# Substitutions in a nanobody against ApaG

Our target was ApaG, annotated as a Co2+/Mg2+ efflux protein, from a Saprospiraceae bacterium. The site lay across several strands and an adjoining loop.

Target sequence: MTSLTTKGVNVDIKVDFHTESDTDGRAGFIFIYHISIRNHNRFPVQLLSRHWRIFDSNGEVRYVDGEGVVGLQPIIEPDQIFDYSSFCNLSTELGTMSGTYTLENLHSGNLFEVDIPTFELATPAIMN

Starting nanobody: EVQLVESGGGLVQAGGSLRLSCVASGINFKLLLVAWYRQPPGNERDWVATIQPRNTFYADSVKGRFTVSRDNAKNTLYLQMNSLEPEDTATYYCWDQIHDIWGQGTLVTVSS

Numbering runs sequentially along each chain and follows no antibody scheme. Every structure and binding effect here was predicted by computation, and none was measured.

At the start, the binder's CDR1 loop set Leu31 against target His18 and Ile32, and Leu33 against target Ser86 and Phe87. CDR2 met the target strand from Phe82 to Ser85 and the loop bearing Val70 and Leu72, while CDR3 gathered around target Phe87. Each variant was made from the best design so far, the working design, and compared with it.

## Proline 53 to threonine, phenylalanine 57 to methionine

It would seem that this pair left predicted affinity lower. Binder Phe57 had rested against target Val70, Leu72, Phe82 and Tyr84, while binder Pro53 only grazed the target. The variant could not be placed reliably. Methionine may have fitted that hydrophobic patch less well than a flat ring, though losing proline could also have loosened the loop.

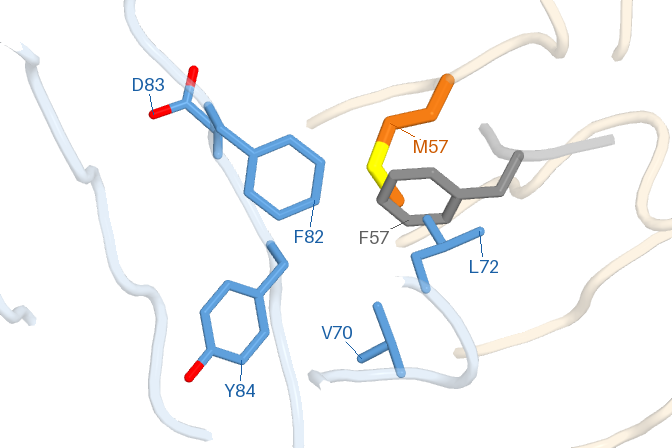
Phenylalanine 57 to methionine, old side chain gray and new orange, with target Val70, Leu72, Phe82 and Tyr84 in blue. In every panel, a dashed line is a polar contact in that particular model; the text follows the consensus of the predictions, so the two can differ.

## Glutamine 52 to phenylalanine

The computed binding outcome for this substitution was a large loss. Binder Gln52 had lain against target Ser85 and hydrogen-bonded to its backbone. No dependable arrangement emerged, but phenylalanine's side chain cannot make that bond, a plausible reason for the loss.

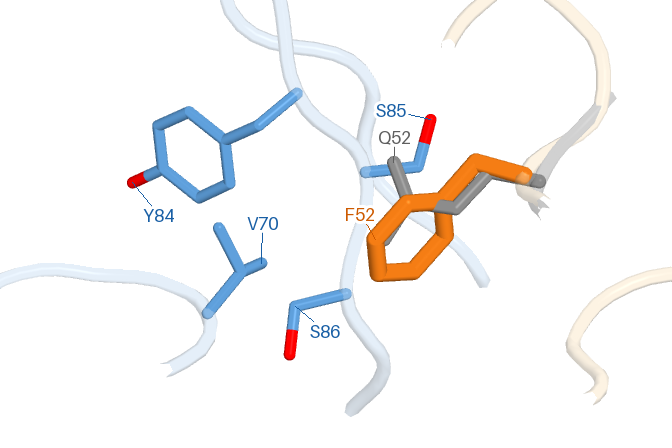
Glutamine 52 to phenylalanine, overlaid on the earlier pose near target Tyr84, Ser85 and Ser86.

## Leucine 33 to phenylalanine, glutamine 52 to asparagine

Predicted affinity for this variant went down sharply. Binder Leu33 had touched target Ser86 and Phe87, and the new contacts were uncertain. Asparagine kept the amide but was perhaps too short to reach the backbone of target Ser85, although neither substitution was tested alone.

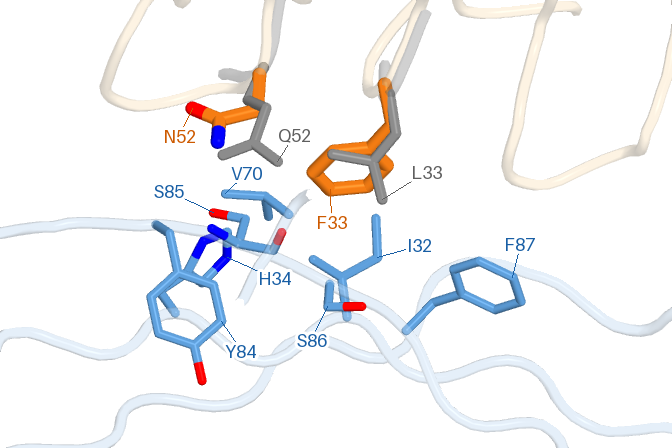
Leucine 33 to phenylalanine and glutamine 52 to asparagine, overlaid near target Ser85, Ser86 and Phe87.

## Leucine 33 to glutamate

The modelled complex bearing this substitution was likely far looser than with the working design. Its geometry was unresolved, but I suspect that a charge, costly to bury, was a poor replacement for leucine against the ring of target Phe87.

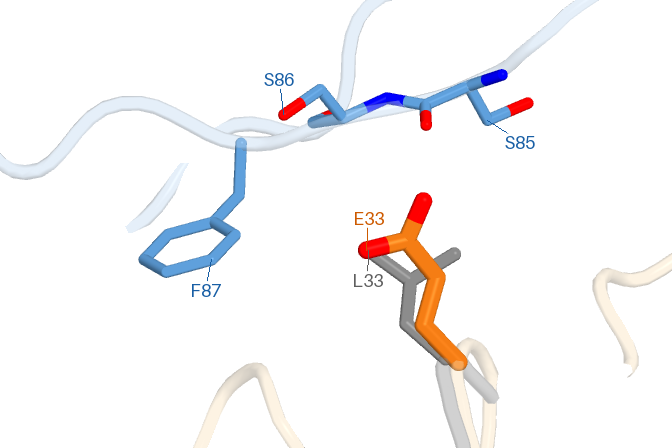
Leucine 33 to glutamate, overlaid beside target Ser85, Ser86 and Phe87.

## Leucine 33 to methionine, glutamine 52 to asparagine, asparagine 55 to aspartate, phenylalanine 57 to leucine

The way I saw it, this set was a large loss for predicted binding. The binder found no convincing position. Its Asn55 had sat against target Asp83, so aspartate may have been repelled, but the hydrogen-bonding glutamine and the hydrophobic side chains had changed too.

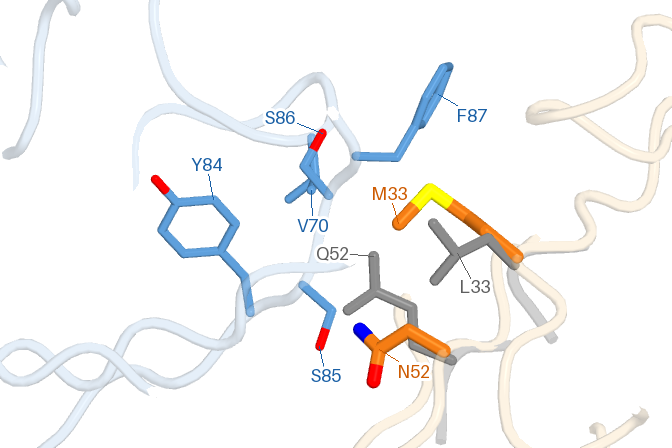
Leucine 33 to methionine and glutamine 52 to asparagine, overlaid along target Tyr84 through Phe87.

## Asparagine 28 to serine, glutamine 52 to glutamate, phenylalanine 57 to methionine, isoleucine 98 to valine

These substitutions seemed to leave computed affinity much lower. Binder Ile98 had nestled among target His18, Ile30, Ile32 and Phe87. Valine offered less surface, and glutamate lacked glutamine's hydrogen-bond donor, but without a trustworthy structure I could not divide the blame among the four.

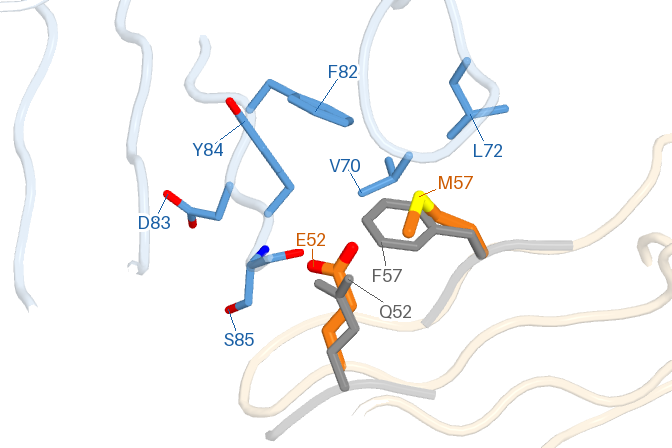
Phenylalanine 57 to methionine and glutamine 52 to glutamate, overlaid near target Val70, Tyr84 and Ser85.

## Asparagine 28 to threonine, leucine 31 to phenylalanine, proline 53 to leucine, phenylalanine 57 to isoleucine

Against the working design, the predicted outcome for this group was a heavy loss. Binder Asn28 and Pro53 had only skimmed the target, whereas Leu31 and Phe57 had pressed against it. That made the latter pair my suspects, though the new contacts were unknown.

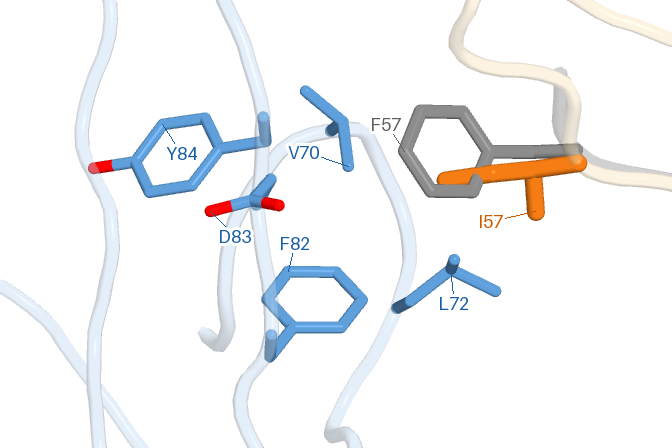
Phenylalanine 57 to isoleucine, overlaid among target Val70, Leu72, Phe82 and Tyr84.

## Leucine 31 to lysine

Predicted affinity for the lysine variant went down. The binder's leucine had leaned on target His18 and Ile32. Lysine could not be located with confidence, but a long, charged side chain may have been unwelcome beside them.

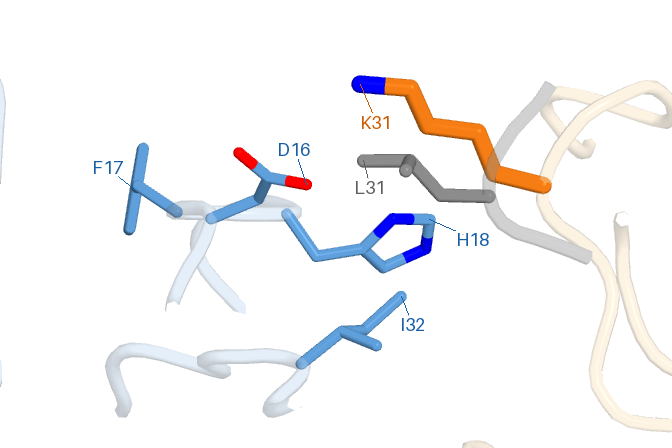
Leucine 31 to lysine, with target Asp16, Phe17, His18 and Ile32.

## Leucine 31 to aspartate, proline 53 to leucine, asparagine 55 to arginine, phenylalanine 57 to glutamate

The complex with these substitutions was expected to be far looser. No clear binding mode emerged. Arginine might have paired with target Asp83, but carboxylates replaced the binder's Leu31 and Phe57, both of which had faced hydrophobic residues, and that may have cost more.

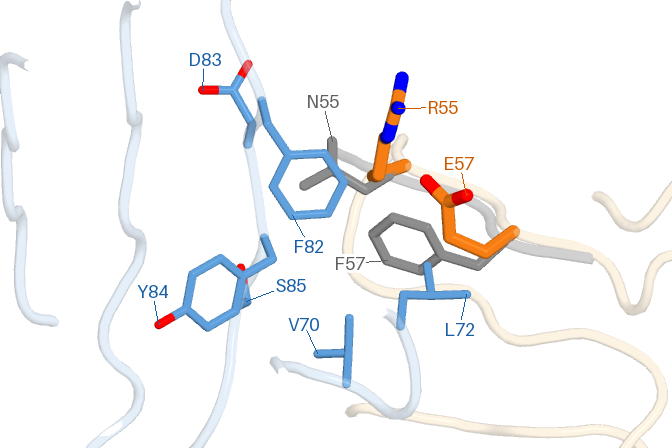
Phenylalanine 57 to glutamate and asparagine 55 to arginine, overlaid near target Phe82, Asp83 and Tyr84.

## Isoleucine 98 to arginine

As I read it, this substitution was a large loss for modelled binding. The variant's placement was doubtful. Target Ile30, Ile32 and Phe87 had given isoleucine nonpolar company, and probably offered little to a bulky, charged group.

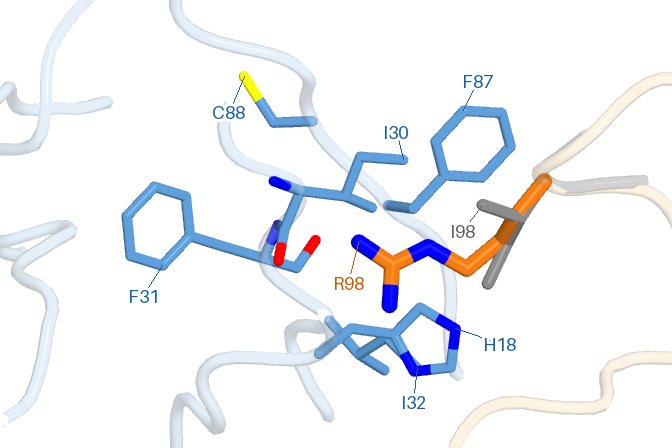
Isoleucine 98 to arginine, overlaid among target His18, Ile30, Ile32 and Phe87.

## Leucine 32 to alanine

It would seem that this substitution left predicted affinity higher, and the variant became the working design. Neither binder Leu32 nor the alanine made steady contact with the target, so the contacts did not explain the gain. The smaller residue may have changed how CDR1 settled.

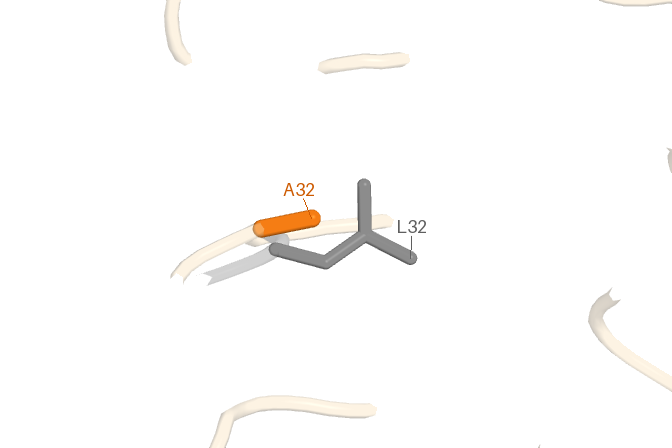
Leucine 32 to alanine, with no target residue near enough to draw.

## Leucine 33 to phenylalanine, glutamine 97 to glutamate

The computed binding outcome for this pair was a gain, and both were carried forward. Binder Phe33 kept leucine's contacts with target Ser86 and Phe87 and also reached target Ile32 and Ser85. Binder Glu97 lay against target Phe87, as glutamine had, while binder Asn28 and Ile98 lost contact with target His18.

The ring's wider reach was a plausible cause, though it was not isolated. The result also cast suspicion on asparagine 52 in the earlier pairing with Phe33, with the caveat that the background had changed.

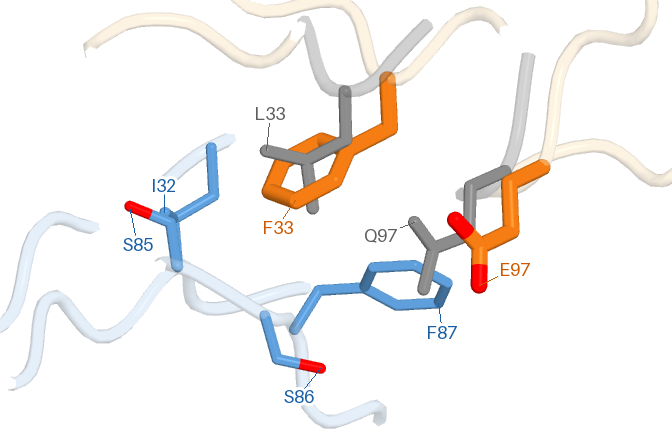
Leucine 33 to phenylalanine and glutamine 97 to glutamate, with target Ile32, Ser85, Ser86 and Phe87.

## Leucine 31 to serine, arginine 54 to aspartate, tyrosine 58 to leucine, histidine 99 to asparagine

Predicted affinity for this variant went up, and all four substitutions joined the working design. Binder Arg54 had formed a salt bridge with target Asp16 and touched target His34, but sat near the like charge of target Lys14. Aspartate made no lasting contact, nor did either residue at binder position 99.

Binder Ser31 only brushed target His18 and Ile32, and binder Leu58 grazed target Leu72. Elsewhere, the binder's Trp47 gained target Gly71 and its Asn55 eased away from target Asp83. Relief of repulsion may have helped, but the contacts gave no clear explanation.

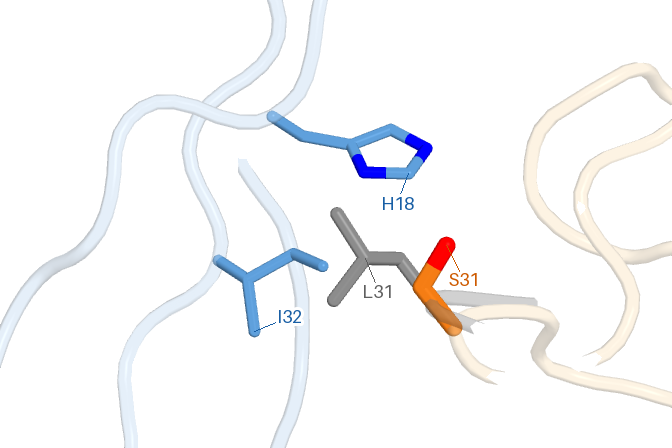
Leucine 31 to serine, beside target His18 and Ile32.

## Phenylalanine 57 to leucine, glutamate 97 to leucine

The modelled complex bearing both leucines was likely much looser than with the working design. Neither could be positioned reliably. Binder Glu97 had lain on target Phe87, and binder Phe57 on the patch around target Phe82 and Tyr84. Being hydrophobic was apparently not enough in at least one place.

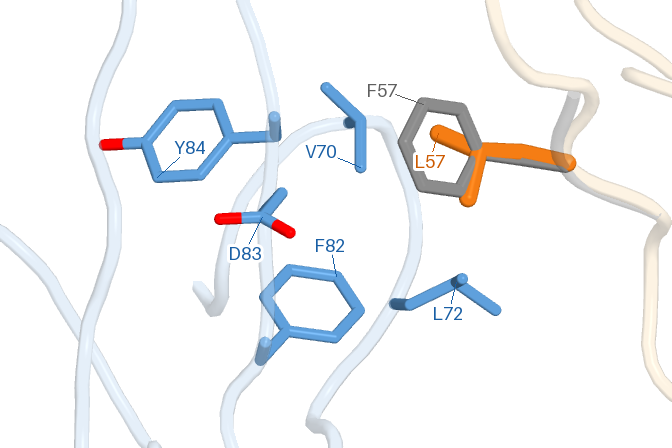
Phenylalanine 57 to leucine, overlaid among target Val70, Leu72, Phe82 and Tyr84.

## Serine 31 to leucine, phenylalanine 33 to tyrosine, phenylalanine 57 to isoleucine, isoleucine 98 to valine

To my eye, this set was a large loss for predicted binding. It added a hydroxyl to the binder's ring beside target Phe87, removed the ring facing target Tyr84, and shortened the side chain touching target Ile30. With the geometry unsettled, any of these could have mattered.

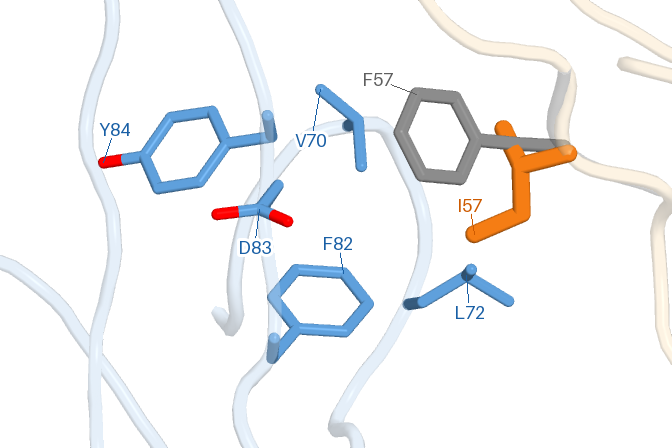
Phenylalanine 57 to isoleucine, overlaid near target Val70, Leu72, Phe82 and Tyr84.

## Glutamine 52 to leucine, asparagine 55 to histidine, phenylalanine 57 to isoleucine, leucine 58 to serine

These substitutions appeared to leave computed affinity far lower. No credible complex emerged. Binder Asn55 and Leu58 had been marginal contacts, so losing Gln52's hydrogen bond and Phe57's ring seemed the likelier explanation.

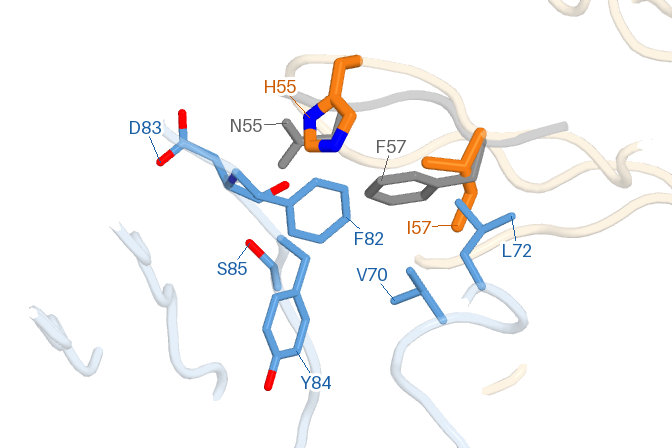
Phenylalanine 57 to isoleucine and asparagine 55 to histidine, overlaid near target Phe82, Asp83 and Tyr84.

## What ApaG wanted from a binder

The best design overall carried Ser31, Ala32, Phe33, Asp54, Leu58, Glu97 and Asn99. It was predicted to bind far better than the start, with moderate confidence in its interface.

Final sequence: EVQLVESGGGLVQAGGSLRLSCVASGINFKSAFVAWYRQPPGNERDWVATIQPDNTFLADSVKGRFTVSRDNAKNTLYLQMNSLEPEDTATYYCWDEINDIWGQGTLVTVSS

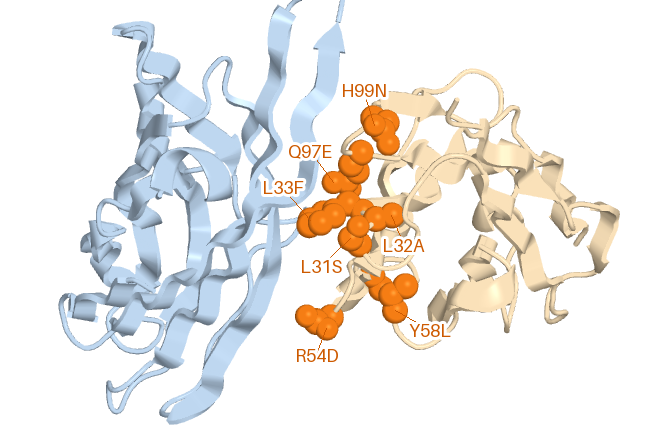
The final complex, target pale blue and binder pale orange, with side chains that differ from the start as orange spheres.

The predictions favored hydrophobic packing around a polar anchor, the binder's Gln52, which hydrogen-bonded to the backbone of target Ser85. On one side, binder Phe57 covered target Val70, Leu72, Phe82 and Tyr84, with framework Trp47 against target Gly71 and Leu72. On the other, binder Phe33, Glu97 and Ile98 surrounded target Phe87, the ring reaching target Ile32 and the isoleucine target Ile30.

They favored keeping glutamine at binder position 52 and phenylalanine at 57, since every variant replacing either fared worse, although Phe57 was never changed alone. They also favored hydrophobic side chains at 33 and 98, and argued against glutamate at 33, arginine at 98 and lysine at 31.